Client: The target is a recombinase family protein from an unclassified Sporosarcina: MVNGRDEIIGISYGKYSVRHKQVVSRHQETIDNHAKKQGILILKRYLDISSPHYAESRPQLNMMLRDVQSMKPPVDHLLIYSSCRILRDTESNVRTILEILNYVNTVVLVTEQVTYTADDFKWLATSLIRPGLGAGF

The starting antibody Fv is: VH: QVQLQESGPGLVKPSETLSLTCSVSGAPGGIVVWIWIRQPAGKGLEWIGRFLSEDYTSYNPSLRSRVTMSVDTSKNQFSLKLTSVTAADTAVYYCAREEITGTRLKLKEYWGQGTLVTVSS VL: DIQMTQSPATLSASVGDRVSITCRASQSISDHLAWYQQKPGKAPKLLIYKASSLASGVPSRFSGSGSGSEFTLTISSLQPDDFAIYYCQQLYSNTWTFGQGTKVEIK

The predicted pose of the binder on its target:
């Protein structure tokens, strides 16, 4: 049954190398347990597993950007295992993450056990963690 | 609570290397950024560099060719090396750490007491 | 580098006065600005971040405003503890820079 806004809606994202595939299950279970405790329904789990040949390819990240632009109602939460995992990427991929943040309300950092509004997290990312990402293209 | 303390020689000869260590007590939380700043006597603050725990590091361009920062997590130490010093490098040197924790954006910033380094023959 | 210019260089005021310090960036820095207070012989203390957000433990008489390239730190009713040097800092670029400082002293 569709129950309007009784449930809080989330999505999750993770990226891993094929060499470290065995941690994916454990990390996703950690995210799922946190979401359950917070009453968050995870609608979709986006997972990029890179090979050495295509280490910078992020097809699921790109799909997530397309999906959040069309979602009704808007996504409440983007759940991430840890902040350093999502921001440790190429400038192009990090800019895609920042664009996704325009279409979600909050970022949940599961291992840090904090939740920020998307705007506050963008400020942290572009001021303290990776300044200069806002500078001209 | 988190406490920072700078240590190193107070006097360094010209052309030698200035080496400073920031010792940290207390457990870090959240997102952490490490910073070195200096202040010549009677002058303003000058940013030296920024270090993230994941090796994202940036240096002041005027110092970049002479400066190195590093973190030794086993000793809870954040270090600065500045090579080929001159009298212009005489200043009070501060280490700082920014932490972001909690359920809203709240920036906590911790500073060392500062240590004077004099470059003189 | 983004240059940060503060005015005035020195401000003389009495306890109870409302004082304002301005900081101008050589290019737009959005809201990526912080304000610091420094007393003689002491480390700087963060007052304001994100242009207008009050840091933990900072009295509510301090406020920050502005966006883009012009920013203001205001002290609504100056107290004896507020006589110090004040610095702005941009956090927009990969190379952070400070303003030259504004000294607030007793009139």
């Amino acid at each position: 049954m569709v129950n309007g806004r009784d449930e809080i809606i989330g999505i999750s994202y993770g990226k891993y190398s094929v060499r470290h595939k065995q941690v994916v299950s454990r990390h996703q279970e950690t995210i799922d347990n946190h979401a359950k405790k917070q009453g968050i329904l995870i609608l979709k789990r986006y997972l990029d597993i890179s090979s050495p040949h295509y280490a910078e390819s992020r097809p699921q990240l790109n799909m997530m950007l397309r999906d959040v632009q069309s979602m009704k109602p808007p996504v409440d939460h983007l759940l991430i295992y840890s902040s350093c995992r999502i921001l440790r990427d190429t400038e192009s991929n990090v800019r895609t993450i920042l664009e996704i943040l325009n279409y979600v309300n909050t970022v949940v950092l599961v291992t840090e056990q904090v939740t920020y509004t998307a705007d506050d997290f963008k400020w942290l990312a572009t001021s303290l963690i990776r300044p200069g990402l806002g500078a001209g293209f | 609570q988190v406490q920072l303390q700078e240590s190193g020689p107070g006097l360094v000869k010209p052309s030698e290397t200035l080496s400073l260590t920031c010792s940290v007590s207390g457990a870090p939380g959240g997102i952490v950024v490490w910073i070195w700043i200096r202040q010549p006597a009677g002058k303003g603050l000058e940013w030296i560099g920024r270090f993230l725990s994941e090796d994202y590091t940036s240096y002041n361009p005027s110092l970049r060719s002479r400066v190195t920062m590093s973190v030794d997590t086993s000793k809870n130490q954040f270090s600065l090396k500045l090579t080929s010093v001159t009298a212009a490098d005489t200043a009070v040197y501060y280490c700082a750490r920014e932490e972001i924790t909690g359920t809203r954006l709240k920036l906590k910033e911790y500073w060392g007491q500062g240590t004077l380094v004099t470059v003189s023959s | 580098d983004i240059q940060m210019t503060q005015s005035p260089a020195t401000l003389s005021a009495s306890v109870g006065d409302r004082v304002s310090i301005t900081c101008r960036a050589s290019q737009s820095i959005s809201d990526h600005l912080a304000w610091y207070q420094q007393k003689p012989g002491k480390a700087p203390k963060l007052l304001i971040y994100k242009a207008s957000s009050l840091a933990s433990g900072v009295p509510s008489r301090f406020s920050g405003s502005g966006s883009g390239s012009e920013f203001t730190l205001t002290i609504s009713s100056l107290q004896p503890d507020d006589f110090a040097i004040y610095y702005c800092q941009q956090l927009y670029s990969n190379t952070w820079t400070f303003g030259q400082g504004t000294k607030v002293e007793i009139k």

Where do they meet?

Consultant: Mainly along the target's Asp119 to Ile129 helical stretch and the following loop, flanked by Tyr116 and Arg88. Numbering is sequential along each chain. Every structure and effect on binding here is computed, not measured.

Client: Does a variant with heavy-chain R50A and R104Y plus light-chain K50F and N94E gain or lose affinity?

Consultant: It loses predicted affinity heavily, with no reliable pose. Light-chain Lys50's salt bridges to target Asp119 and Asp120 are impossible for phenylalanine, and heavy-chain Arg50's packing on Pro131 is hard for alanine to match. Either could matter.

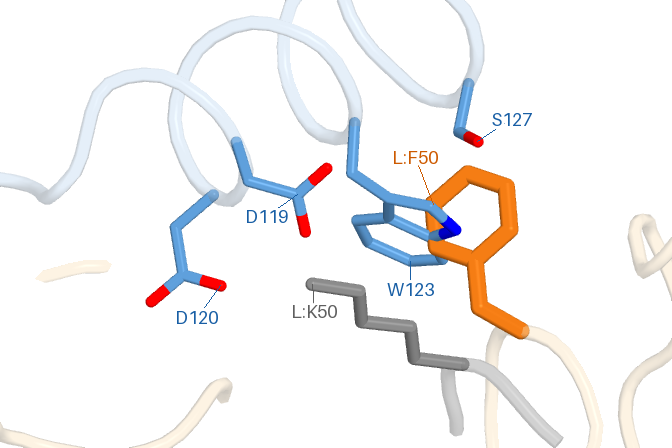
Light-chain K50F, overlaid on the earlier pose near target Asp119, Asp120 and Trp123, with old side chain gray, new orange and target blue. Each close-up shows one of several predicted models, with close polar atoms joined by dashes; the text goes by what most predictions agree on, which may be fewer bonds.

Client: Is heavy-chain I31L with L105I better, worse or the same?

Consultant: Worse, in the prediction, and the placement is uncertain. In the parent sequence, Ile31 rests on target Ile129, and Leu105 on Asp120 and Trp123. Both swaps merely move a branch point, so shape may matter.

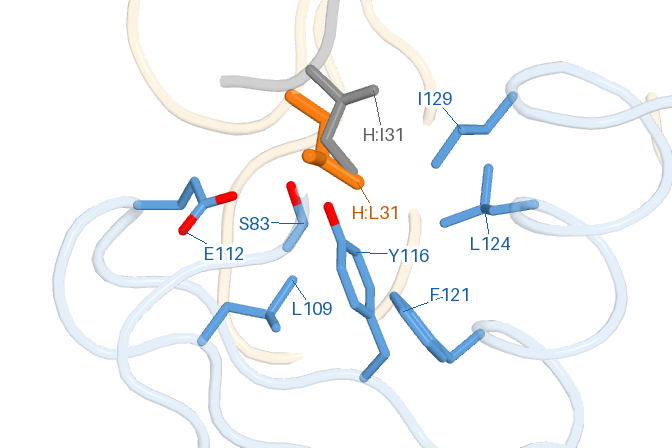
Heavy-chain I31L near target Leu124 and Ile129.

Client: Do heavy-chain Y56R, T103H and L107M with light-chain D31E compromise binding?

Consultant: Yes, predicted binding suffers, and no dependable pose emerges. Heavy-chain Tyr56 lies against target Arg88, where another arginine might be repelled. The other positions only graze the target.

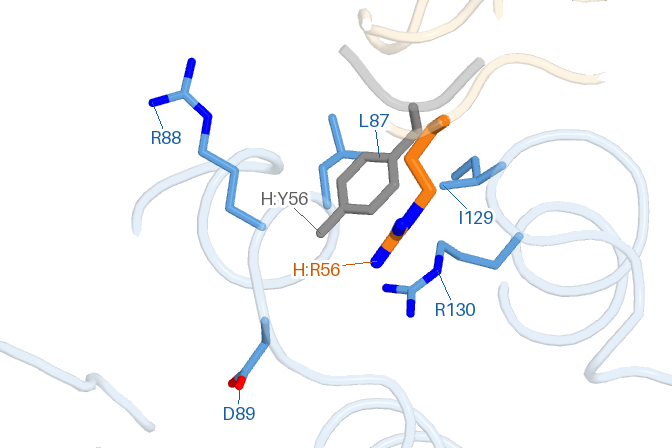
Heavy-chain Y56R near target Arg88 and Arg130.

Client: Does heavy-chain V33I with L52I raise, lower or preserve binding?

Consultant: It lowers predicted binding sharply. Val33 sits on target Leu128 and Leu52 on Ile129. Isoleucines may fit poorly there, but the variant cannot be placed reliably.

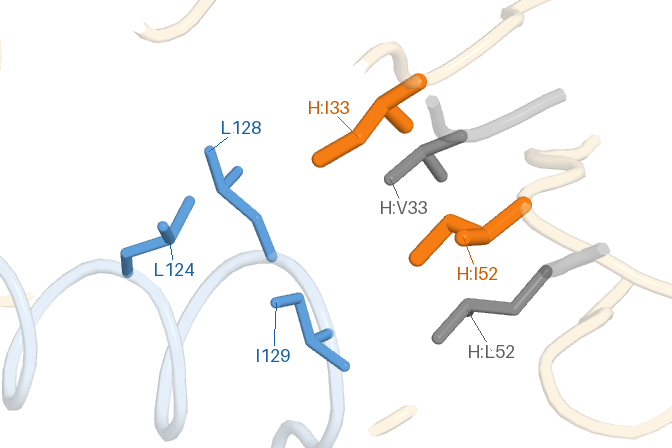
Heavy-chain V33I and L52I near target Leu128 and Ile129.

Client: How does predicted affinity change with light-chain D31T and L91F?

Consultant: It falls steeply, leaving the pose unresolved. Asp31 only brushes target Trp123, while Leu91 lies against Ser127, where a ring may lack room.

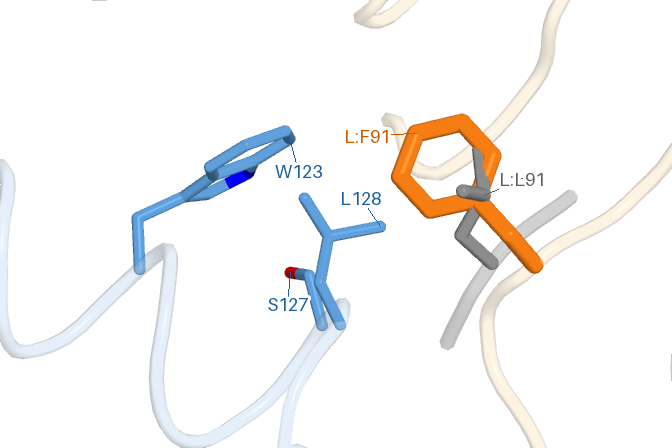
Light-chain L91F near target Ser127 and Leu128.

Client: Does heavy-chain I31T with E54S gain or lose affinity?

Consultant: It gains predicted affinity and becomes the parent sequence. Position 31 trades packing on target Ile129 for a hydrogen bond to Ser83. Ser54 gives up the Cys84 contact and Arg88 salt bridge, so that bridge appears dispensable. The pose shifts, and heavy-chain Tyr56 now hydrogen-bonds to the target's Asp89 backbone.

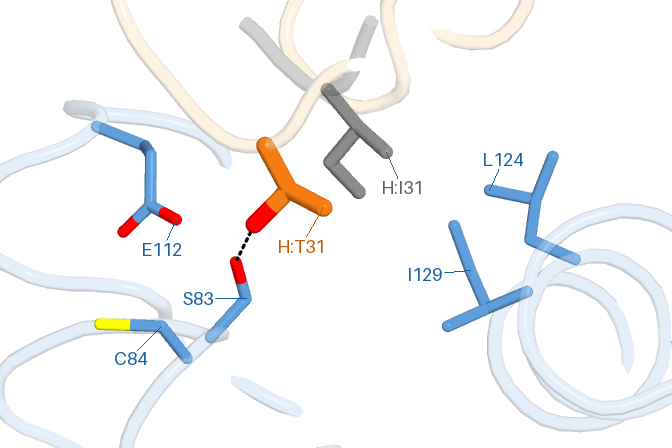
Heavy-chain I31T near target Ser83 and Ile129.

Client: Is heavy-chain Y56D with L105I better, worse or the same?

Consultant: Far worse, as modelled, with no trustworthy pose. Aspartate lacks the ring that Tyr56 lays against target Arg88, Asp89 and Arg130. Leu105, now on target Tyr116, could equally be responsible.

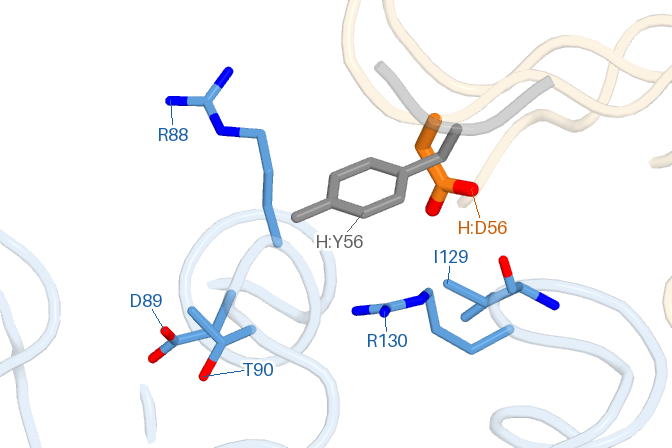
Heavy-chain Y56D near target Arg88, Asp89 and Arg130.

Client: Do heavy-chain T31Q and E98M compromise binding?

Consultant: Yes, computed binding weakens. Gln31 loses the hydrogen bond to target Ser83, perhaps because it is too long, and Met98 skims Leu128 just as glutamate does. Light-chain Asp31 also loses a hydrogen bond to target Trp123 and nears the like-charged Asp119.

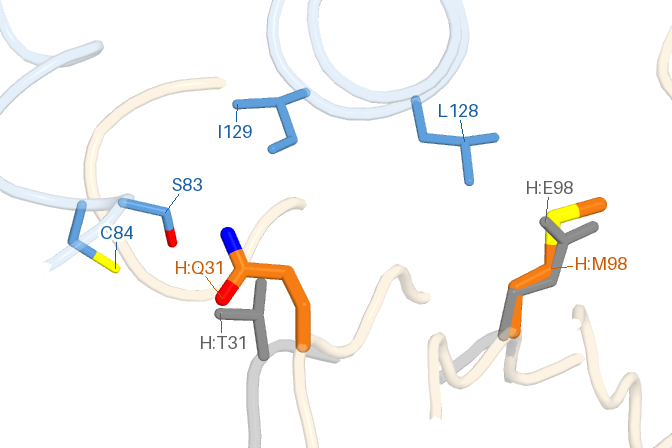
Heavy-chain T31Q and E98M near target Ser83 and Leu128, with the old binder overlaid on the new pose.

Client: Does heavy-chain G29I with L107W raise, lower or preserve binding?

Consultant: It raises predicted binding, and both swaps carry forward. Ile29 reaches target Glu112, where glycine makes no lasting contact. Trp107 covers target Leu124 and Leu128 as leucine does, plausibly filling that hydrophobic patch better. This step cannot separate their contributions.

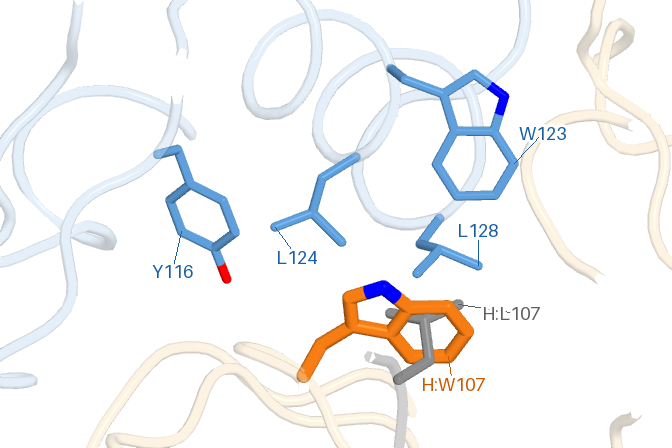
Heavy-chain L107W near target Leu124 and Leu128.

Client: What happens to predicted affinity with heavy-chain Y56W and light-chain H32F?

Consultant: It drops greatly. Trp56 keeps the contact with target Arg130. Phe32 still meets Trp123 and Thr126 but cannot make histidine's hydrogen bond to Ser127, a possible cause. Heavy-chain Ile29 and Thr31 also lose their hold on target Glu112 and Ser83.

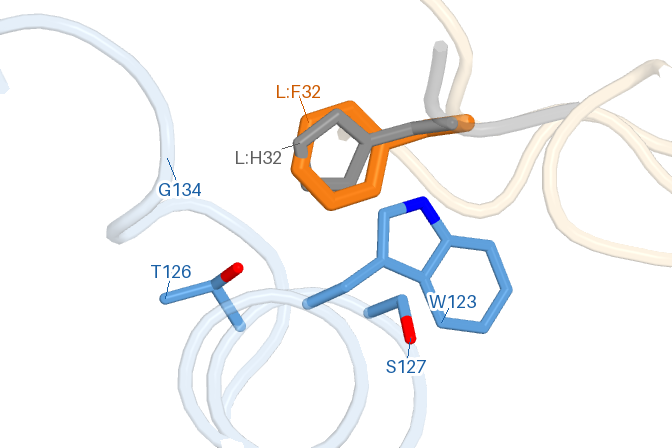
Light-chain H32F near target Trp123, Thr126 and Ser127.

Client: Does light-chain L91F with S93I gain or lose affinity?

Consultant: It loses much predicted affinity, and the pose becomes uncertain. Ser93 hardly meets target Pro131 and Gly132, whereas Leu91 nestles against Ser127 and Leu128. Another setback involving Phe91 suggests crowding, though that swap is never isolated.

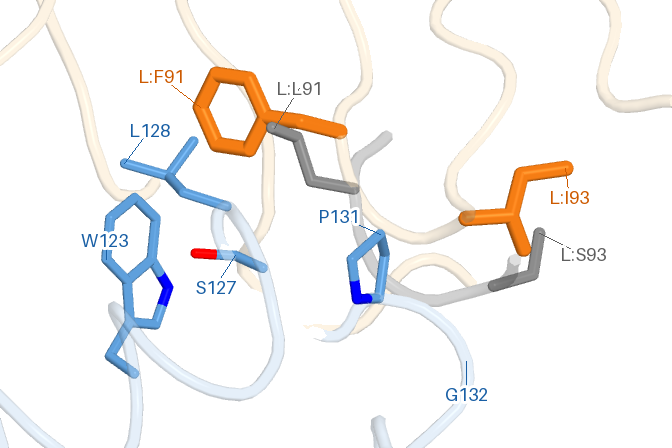
Light-chain L91F and S93I near target Ser127, Leu128, Pro131 and Gly132.

Client: Is heavy-chain E98F with light-chain Y92M better, worse or the same?

Consultant: Better, by prediction, making it the parent sequence. The contacts are unchanged and don't explain the gain: position 98 meets target Leu128, and position 92 keeps its backbone hydrogen bond with Gly132. Phenylalanine may simply suit a leucine neighbor better than a charged glutamate does.

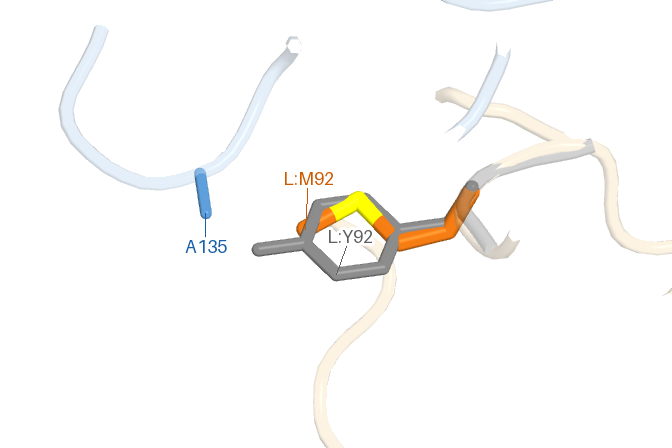
Light-chain Y92M near target Ala135.

Client: Do heavy-chain L52S, I100F and K108R with light-chain N94V compromise binding?

Consultant: No, they strengthen predicted binding, and all carry forward. Phe100 leaves target Leu109 and Glu112, keeps Tyr116 and Leu124, and adds Leu128 and a backbone hydrogen bond to Tyr116. Ser52 keeps Ile129 but releases Arg88, while Arg108 and Val94 touch little or nothing. The pose shifts: heavy-chain Thr31 now hydrogen-bonds to target Tyr116, and Ser54 takes over Ser83. No single swap can be credited.

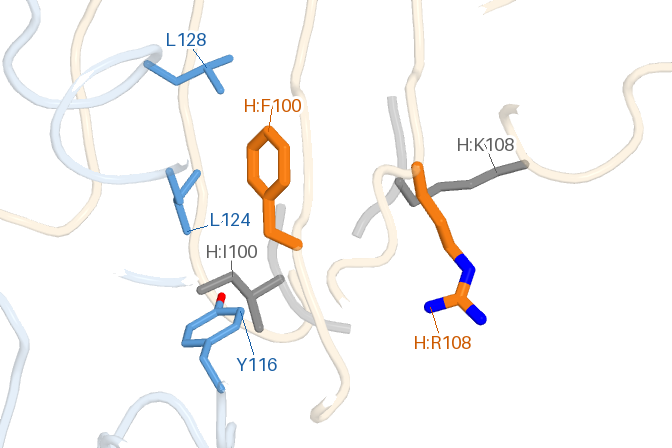
Heavy-chain I100F and K108R, with target Tyr116, Leu124 and Leu128, and the old binder overlaid on the new pose.

Client: Do heavy-chain T31V, Y56F and R104H with light-chain D31L raise, lower or preserve binding?

Consultant: They lower predicted binding. Heavy-chain Val31 and Phe56 pack more widely but lose hydrogen bonds, the former to target Glu112 and Tyr116, the latter to Arg130. Light-chain Leu31 retains only its backbone bond to Trp123, and heavy-chain position 104 still just grazes Asp120. Extra hydrophobic contact apparently doesn't repay the lost polar bonds.

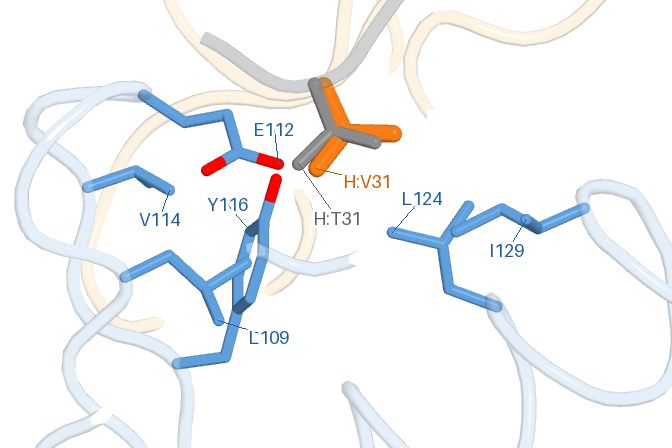
Heavy-chain T31V near target Glu112, Tyr116 and Leu124.

Client: How does predicted affinity respond to heavy-chain Y56A and W107L?

Consultant: It falls. Ala56 loses both the packing and the hydrogen bond with target Arg130. Leu107 still touches Trp123 and Leu128, though with a smaller side chain. Heavy-chain Thr31 and Ser54 also lose their bonds to target Tyr116 and Ser83.

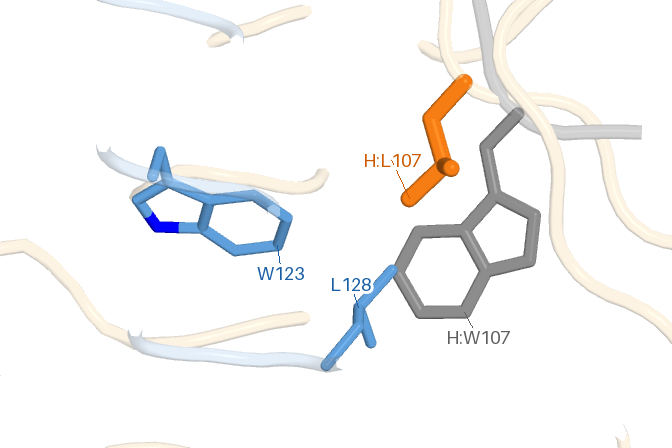
Heavy-chain W107L near target Trp123 and Leu128.

Client: Which design is best overall?

Consultant: The one with heavy-chain G29I, I31T, L52S, E54S, E98F, I100F, L107W and K108R, plus light-chain Y92M and N94V. It is confidently placed and predicted to bind far better than the start: VH: QVQLQESGPGLVKPSETLSLTCSVSGAPIGTVVWIWIRQPAGKGLEWIGRFSSSDYTSYNPSLRSRVTMSVDTSKNQFSLKLTSVTAADTAVYYCARFEFTGTRLKWREYWGQGTLVTVSS VL: DIQMTQSPATLSASVGDRVSITCRASQSISDHLAWYQQKPGKAPKLLIYKASSLASGVPSRFSGSGSGSEFTLTISSLQPDDFAIYYCQQLMSVTWTFGQGTKVEIK

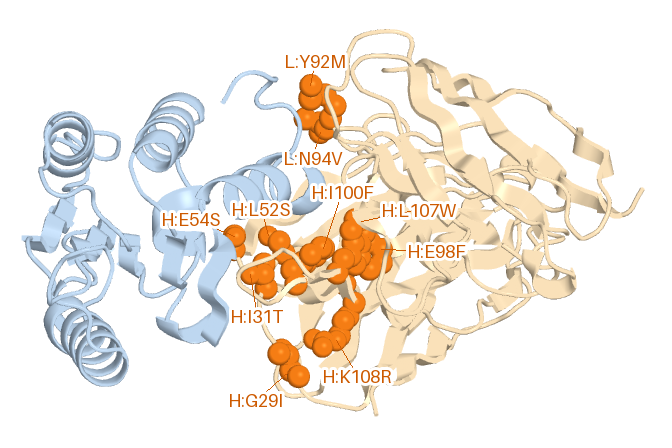
The final complex, target pale blue and binder pale orange, with changed side chains as orange spheres.

Client: What does this target want from a binder?

Consultant: The predictions favor large hydrophobic side chains over target Tyr116, Trp123, Leu124 and Leu128, supplied by heavy-chain Phe98, Phe100, Leu105 and Trp107, with light-chain Leu91 and Trp96 alongside.

Around that core they favor polar partners. Heavy-chain Thr31 bonds to target Glu112 and Tyr116, Ser54 to Ser83, Asp55 to Arg88, and Tyr56 to Arg130. Light-chain Asp31 bonds to target Trp123, His32 to Ser127, and Lys50 to Asp120. Backbone bonds from heavy-chain Thr103 to target Thr115 and Thr117, and from light-chain Met92 to Gly132, secure the edges.

They disfavor trading those polar side chains for hydrophobic ones, replacing heavy-chain Tyr56, or placing phenylalanine at light-chain 91 or isoleucine at heavy-chain 105. Since swaps always come in groups, each preference remains an inference.